Shaping a nanobody interface against bacterial lactoylglutathione lyase

This site on bacterial lactoylglutathione lyase poses a problem of mixed chemistry. Its strands present aromatic and aliphatic side chains interspersed with charged ones, while the adjoining loops are rich in polar groups. A binder must cover nonpolar surface while compensating the groups that lose their hydrogen bonds to water. The binder examined here is a nanobody (VHH) of 118 residues. All structures and binding effects described are computed, and none has been measured in the laboratory.

The target sequence is: MQFNGIHHIGLLVKDSQKSLDFYTKGLGGTQIFSFPMGDSGKTIYLVDLGGNATVELIPRGTGEEEKEAHWAHVAVNTADAKAAYEKALKAGAISQSEPKEGKLGTMTVINPFVRGPDNEVIEFFQIVK

The starting nanobody sequence is: QVQLQESGGGLVQPGGSLRLSCIASGRTSGTYNMGWFRQVPGKERTFVSGISSSGDSAYYVNSVKGRFTISRDRAKNTVYLQMNSLKPEDTAVYYCAAELYPNVYDYWGQGTQVTVSS

The predicted pose of the binder on its target:
Amino acid sequence: MQFNGIHHIGLLVKDSQKSLDFYTKGLGGTQIFSFPMGDSGKTIYLVDLGGNATVELIPRGTGEEEKEAHWAHVAVNTADAKAAYEKALKAGAISQSEPKEGKLGTMTVINPFVRGPDNEVIEFFQIVK
Amino acid sequence: QVQLQESGGGLVQPGGSLRLSCIASGRTSGTYNMGWFRQVPGKERTFVSGISSSGDSAYYVNSVKGRFTISRDRAKNTVYLQMNSLKPEDTAVYYCAAELYPNVYDYWGQGTQVTVSS
């Protein structure tokens, strides 16, 4: 099992449309994906800033909008997300989300999440198709 | 959508125990990880503990590890927070919420007051 760099870094934002405009129109980034956040009616955006610098803009929940932005997680590329996940658990991580095939926009992924020793969230990101 | 209702708060002495309950209802209530937060007047809600949708994994902030235990009964759509060895600094309104995305919570309940005082 091998990690192949960072896919993206998640950012919790107050106003996802304002942040999307800032990162795209303001900084020249390109929106490469969007997908719904559960059944909330809110949308998560991925913006490529170039040079493998991708930011995931994640709206805060209802009633949490006044909190300042916060870097939320790092997503690390792997060809075998289940193996990475199991390795992390063996090393002492706590499961946040189990490996499961899912859709992110048009991408099919297996992208489990774990928490490290200080509750930091790590995503193992496997693109399937 | 999920609707959440907390219960089980109250007044206890330092060293005492309480068990909070969070009953979930609604179409997708069993699909989300769940979390407990607490809020002191004038401050933001802060994370206390979370539990996976399966119930197999639990996580805690350091200040409550060893004293609080989160659990869930999937058949009853209920999440519990067993709070032992309570301290005055645990005094807060406790909220449960659904985790729609890692570290993103919504569908907040109305809260239940926990007061630890002599």
């Amino acid at each position: 099992m091998q990690f192949n760099g960072i896919h993206h870094i998640g950012l919790l934002v107050k106003d996802s449309q304002k942040s999307l405009d800032f990162y795209t129109k303001g900084l020249g980034g390109t929106q490469i994906f969007s997908f719904p956040m559960g059944d909330s009616g809110k949308t998560i955006y991925l913006v490529d800033l170039g040079g493998n610098a991708t930011v995931e803009l994640i709206p805060r929940g209802t009633g949490e909008e006044e909190k300042e932005a916060h870097w939320a997680h790092v997503a690390v590329n792997t060809a075998d997300a289940k193996a990475a996940y199991e390795k992390a658990l063996k090393a002492g991580a706590i499961s946040q989300s189990e490996p499961k095939e899912g859709k992110l926009g048009t991408m099919t992924v297996i992208n489990p999440f774990v928490r490290g020793p200080d509750n930091e969230v790590i995503e193992f990101f496997q693109i399937v198709k | 959508q999920v609707q959440l209702q907390e219960s089980g708060g109250g007044l206890v002495q330092p060293g005492g125990s309480l068990r909070l309950s969070c009953i979930a209802s609604g179409r997708t209530s069993g699909t989300y990880n769940m979390g407990w937060f607490r809020q002191v007047p004038g401050k933001e809600r802060t994370f206390v503990s979370g539990i996976s949708s399966s119930g197999d994994s639990a996580y805690y902030v350091n200040s409550v590890k060893g004293r609080f235990t989160i659990s869930r009964d999937r058949a009853k759509n209920t999440v519990y927070l067993q709070m032992n060895s309570l301290k005055p600094e645990d005094t807060a309104v406790y909220y449960c919420a659904a985790e729609l995305y890692p570290n993103v919570y919504d569908y907040w309940g109305q809260g239940t007051q926990v007061t630890v005082s002599s």

Numbering runs sequentially along each chain, without an antibody scheme. Each variant is made from, and compared with, the best design so far, called the template. In the starting model, the binder's CDR3 lies across the target's strands and reaches the loops bearing M37 and T62. CDR1 meets target D39, and CDR2 lies beside target I94 to E98.

Our calculations indicate that L100F with Y101R, both in CDR3, strongly disfavors complex formation. In the template, binder L100 rests against target M37 and S40, while Y101 fits among target F35, M37, I44 and I58 and hydrogen-bonds to target E56. The variant cannot be placed reliably on the target. Arginine could in principle pair with the glutamate, but it probably substitutes poorly for a ring in such nonpolar surroundings. The bulkier F100 may also contribute.

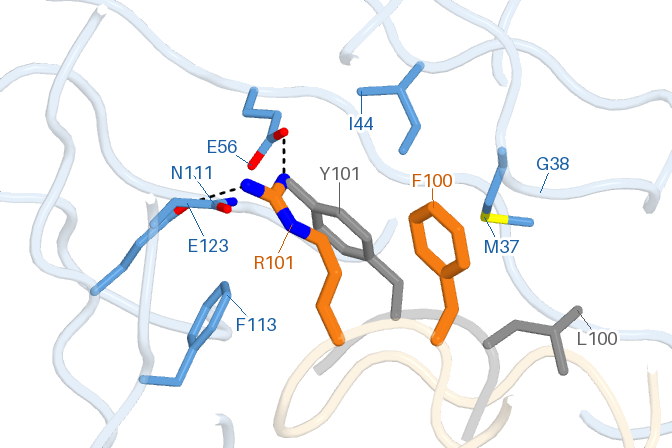
Binder replacements Y101R and L100F are shown near target M37, I44 and E56, with old side chains in gray, new ones in orange and target residues in blue. Here and below, any dashes link polar atoms that lie close in one sampled model; only those that persist from model to model count as bonds in the text.

If the binder takes on A58M in CDR2 and D106Y in CDR3, its engagement with the target is predicted to be impaired. Binder A58 only grazes target I94, and methionine finds no lasting partner. Binder D106 lies against target G61 and T62, hydrogen-bonding to both the side chain and backbone of T62. Tyrosine spreads farther, onto target M37, S40, K42 and R60, but bonds to T62 only through backbone atoms. Hydrogen bonds from binder Q1 to target D39 and binder Y59 to target Q96 also disappear. The wider coverage apparently fails to repay the lost polar interactions.

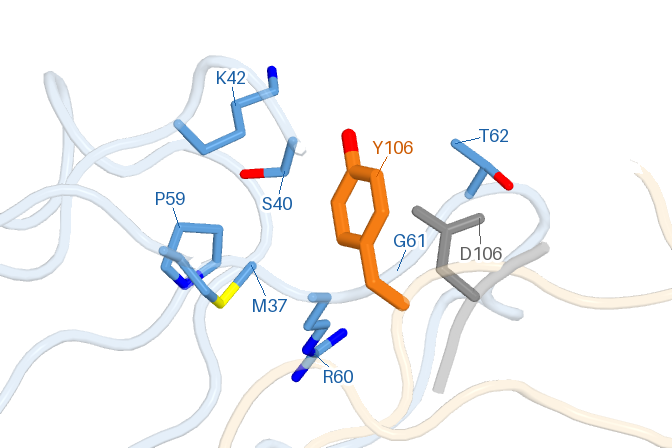
Binder D106Y is shown with target M37, K42, R60 and T62.

For the variant combining N33Q in CDR1 with D106R, the predicted strength of binding shrinks sharply. Binder N33 normally hydrogen-bonds to the backbone of target Q96, and glutamine moves that amide outward by one carbon. Arginine, unlike D106, cannot accept side-chain hydrogen bonds from target T62. No dependable bound structure emerges, and either replacement could be responsible.

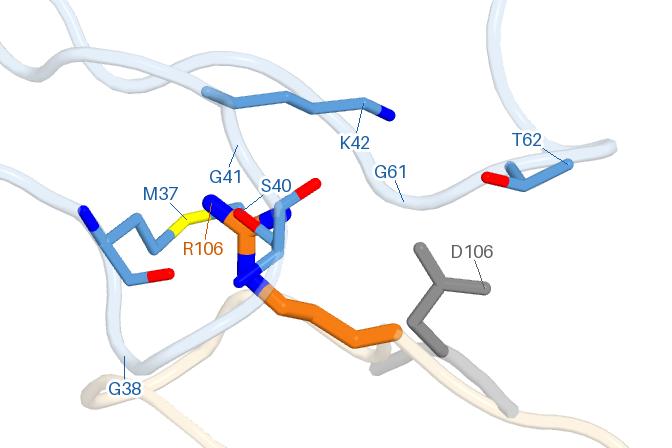
Binder D106R is shown near target K42, G61 and T62, with the variant superimposed on the template's pose.

The calculations indicate that N103Y, alone in CDR3, favors complex formation. Asparagine hydrogen-bonds to target R115, whereas tyrosine lies against target L12, A72 and V121 and bonds to the backbone at N119 and V121. Binder E99 also gains a salt bridge with target R115, and binder P102 reaches target V121. A ring with a polar tip plausibly suits this nonpolar patch edged by backbone groups. This variant becomes the template.

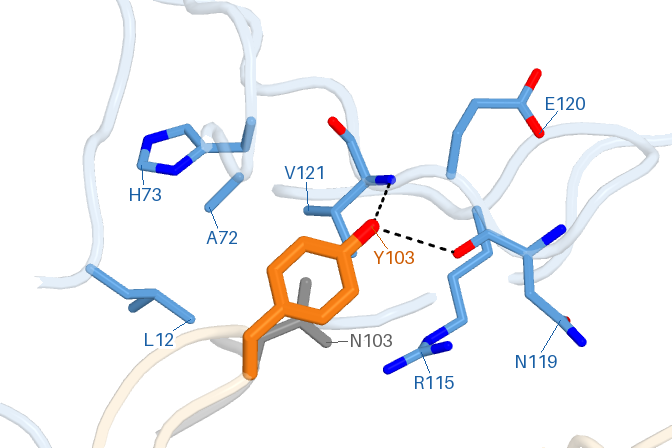
Binder N103Y is shown among target L12, A72, R115, N119 and V121.

If the binder takes on Y101M and Y103R, its engagement is expected to be severely impaired. Both template tyrosines combine nonpolar contact with hydrogen bonding, Y101 around target F35 and E56 and Y103 around target V121. Methionine lacks the ring and hydroxyl, and arginine brings charge toward a largely nonpolar patch. These explanations remain inferences, because the variant has no well-defined position on the target.

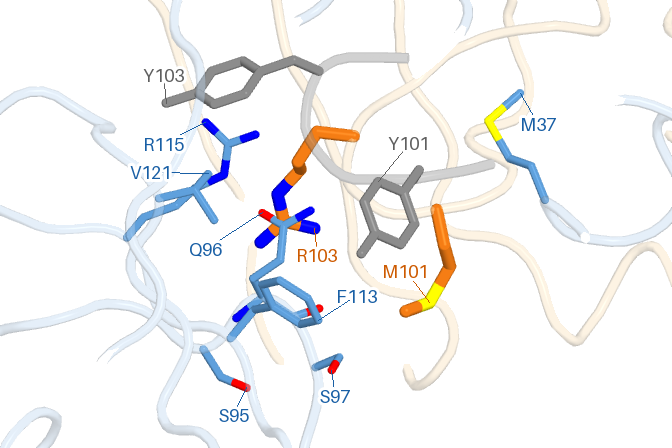
Binder Y101M and Y103R are overlaid on the template's pose near target M37, F113, R115 and V121.

For the P102V variant, altered in CDR3, the computed strength of binding falls steeply. Valine keeps proline's contacts with target F113 and V121 and adds H73. Elsewhere, however, binder T28 loses its packing against target D39, binder L100 leaves target M37, and binder Y103 loses its bond to the backbone of target V121. Proline restricts backbone geometry and may hold the loop in a shape that this particular template needs.

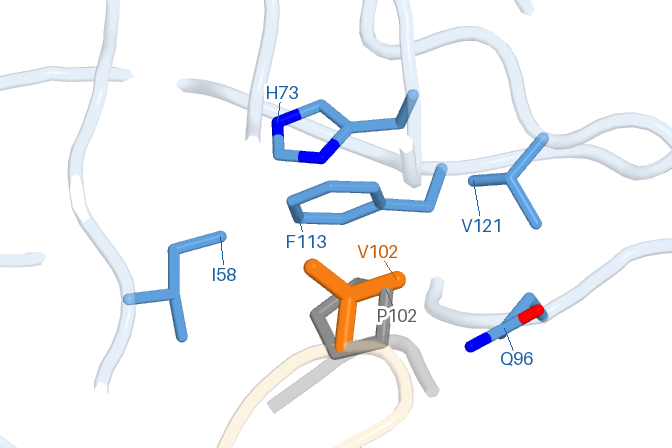
Binder P102V is shown beside target H73, F113 and V121.

Our calculations indicate that P102V together with Y103S favors complex formation. Binder V102 contacts target H73 and F113, while serine gives up the tyrosine's interactions and merely brushes target L12, Q96 and V121. Binder N33 gains a hydrogen bond to target S97, and framework residues E44 and R45 engage target K67, although the salt bridge from binder E99 to target R115 is lost. Since valine alone is unfavorable, its effect depends on its neighbor. Perhaps the small serine lets the loop settle in a way that tyrosine prevents. Both replacements enter the template.

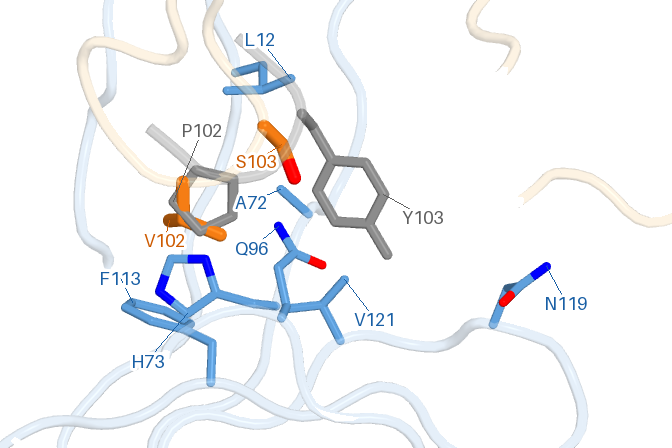
Binder P102V and Y103S are shown with target L12, H73, Q96, F113 and V121.

With V104W and Y107R in CDR3, the binder's engagement is predicted to be greatly impaired. Binder V104 sits against target M37, I58 and R60, and Y107 touches and hydrogen-bonds to target D39. Tryptophan may be too large for the valine's space, and any attraction between arginine and the aspartate does not rescue the pair. The modelled arrangement is too uncertain to reveal new contacts.

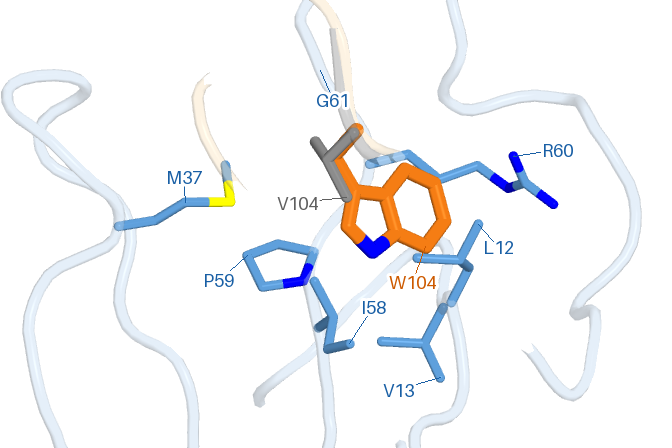
Binder V104W is shown near target M37, I58 and R60, with the variant placed in the template's pose.

For the variant carrying only D106Y, the predicted strength of binding drops markedly. No reliable complex is obtained, but the loss can here be assigned to a single replacement. The short carboxylate probably fits the hydroxyl and backbone of target T62 in a way that a large aromatic side chain cannot.

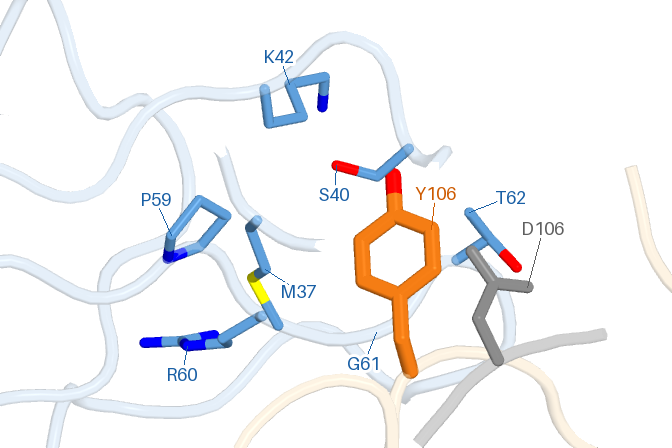
Binder D106Y is shown beside target R60, G61 and T62.

The calculations indicate that N33G in CDR1 with D56E in CDR2 favors complex formation. Glycine gives up the asparagine's hydrogen bonds to target Q96 and S97, and binder E56 remains close to the like charge of target E98, so these local contacts do not explain the gain. Nearby, binder S57 now rests against target Q96, and binder S103 hydrogen-bonds to it. A small resettling of the loops may be responsible, though neither replacement can be credited separately. Both are carried into the template.

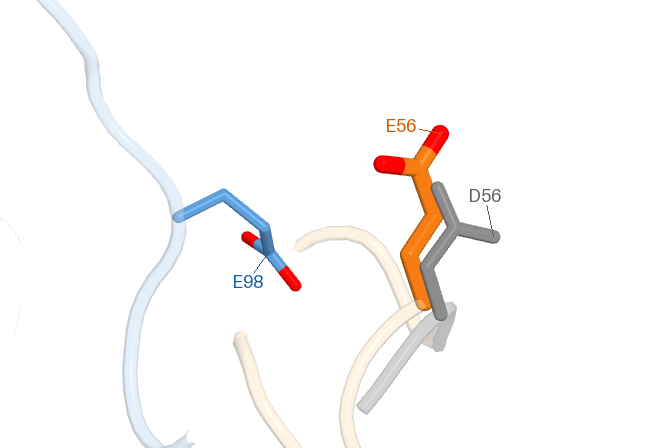
Binder D56E is shown next to target E98.

If the binder takes on S57I in CDR2 and Y105L in CDR3, its engagement is expected to suffer badly. Binder S57 lies against target S95 and Q96 and hydrogen-bonds to S95 and E98, whereas Y105 only skims target G61 and T62. Losing the serine hydroxyl in this polar setting is a plausible cause. However, the variant yields no trustworthy pose, and Y105 could matter to the shape of CDR3.

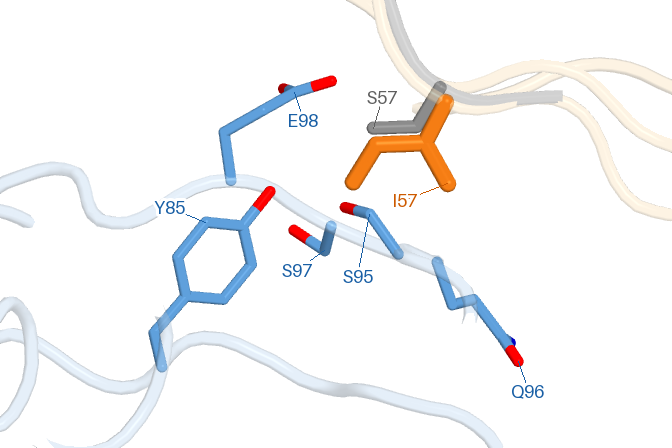
Binder S57I is superimposed on the template's pose beside target S95, Q96 and E98.

For the variant pairing Y32V in CDR1 with Y107P, the modelled strength of binding shrinks greatly. Both tyrosines hydrogen-bond to target D39, and Y32 also covers target G38. Neither new side chain can supply those bonds, and proline may additionally distort the end of CDR3. Where the variant would sit remains unresolved.

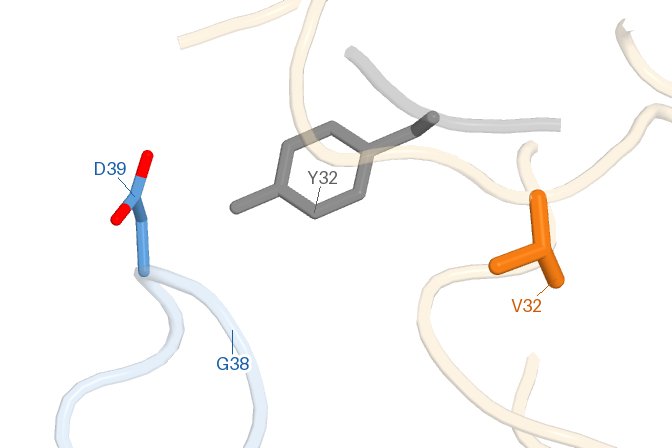
Binder Y32V is shown with target G38 and D39.

Our calculations indicate that A58Q with D106T strongly disfavors complex formation. Binder A58 has only marginal contact with target I94 and S95, while D106 holds target T62. Threonine is polar but uncharged and has a shorter reach, so it may be unable to reproduce the aspartate's bonds. This agrees with the other replacements at 106, although no dependable structure is available and Q58 may share the cost.

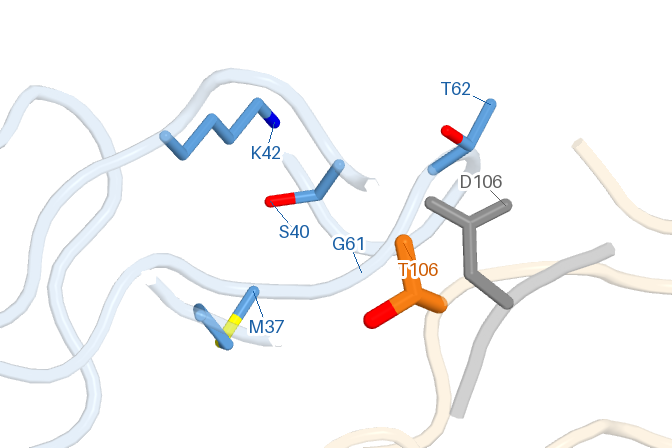
Binder D106T is shown near target K42, G61 and T62.

If the binder takes on V102P and V104I, its engagement is predicted to be much weaker. The template's V102 contacts target H73 and F113, and V104 contacts target M37 and R60, but the variant settles into no convincing arrangement. Restored proline may not suit a loop that now carries S103, or the extra carbon of isoleucine may crowd position 104.

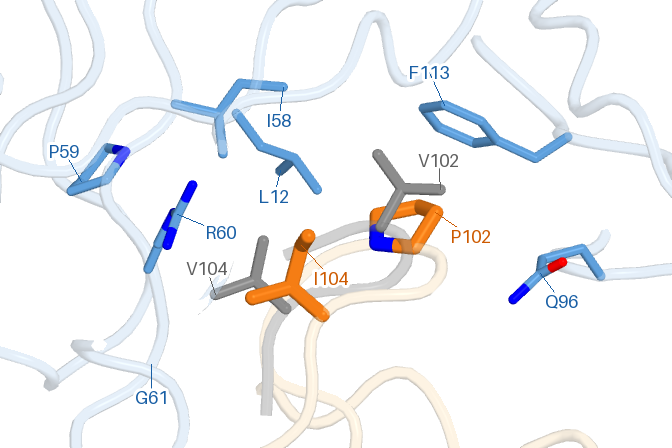
Binder V102P and V104I are shown with target I58, R60, Q96 and F113.

For the S57W and V102F variant, the computed strength of binding declines sharply. Tryptophan retains hydrogen bonds to target S95 and E98 and reaches L89, but no longer lies against Q96. Phenylalanine keeps target F113 while exchanging H73 for Q96 and S97. Hydrogen bonds from binder S52 to target E98 and binder S103 to target Q96 disappear, suggesting that the large rings make their contacts at the expense of their neighbors.

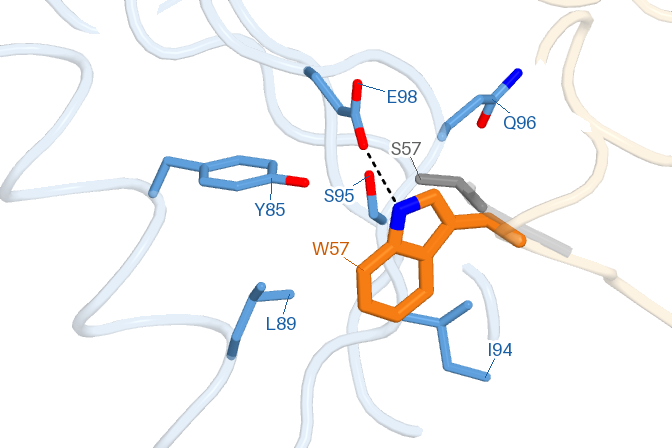
Binder S57W is shown among target L89, S95, Q96 and E98.

The best design overall carries N33G, D56E, P102V and N103S relative to the start. It is predicted to bind far better than the starting nanobody, and its interface is modelled with confidence.

Its sequence is: QVQLQESGGGLVQPGGSLRLSCIASGRTSGTYGMGWFRQVPGKERTFVSGISSSGESAYYVNSVKGRFTISRDRAKNTVYLQMNSLKPEDTAVYYCAAELYVSVYDYWGQGTQVTVSS

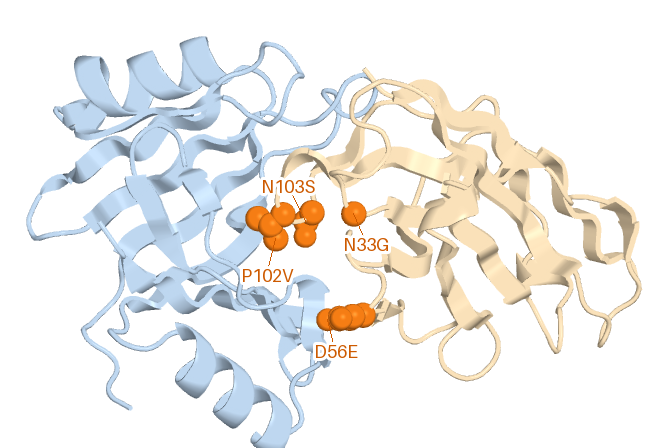
The whole final complex is shown with the target in pale blue, the binder in pale orange and the side chains that differ from the start as orange spheres.

The predictions favor a binder whose CDR3 supplies a closely fitted nonpolar center. Y101 places a ring among target F35, M37, I44 and I58 and a hydroxyl at target E56, supported by aliphatic side chains at 100, 102 and 104. Positions 102 and 103 are best chosen together: proline is preferred to valine beside tyrosine, but valine beside serine surpasses both pairings.

Around this center, the favored design offers polar partners to the target: Y32 and Y107 for target D39, aspartate at 106 for target T62, E99 and S103 for target Q96, and serines at 52, 54 and 57 for target E98. Framework R45 adds a salt bridge to target E64. The predictions argue against replacing D106, removing the tyrosines at 32, 101 and 107, introducing arginine at the CDR3 positions tried, or adding bulk at 57, 102 and 104. Most of these cautions rest on paired replacements, so they apply more firmly to the combinations than to any one position.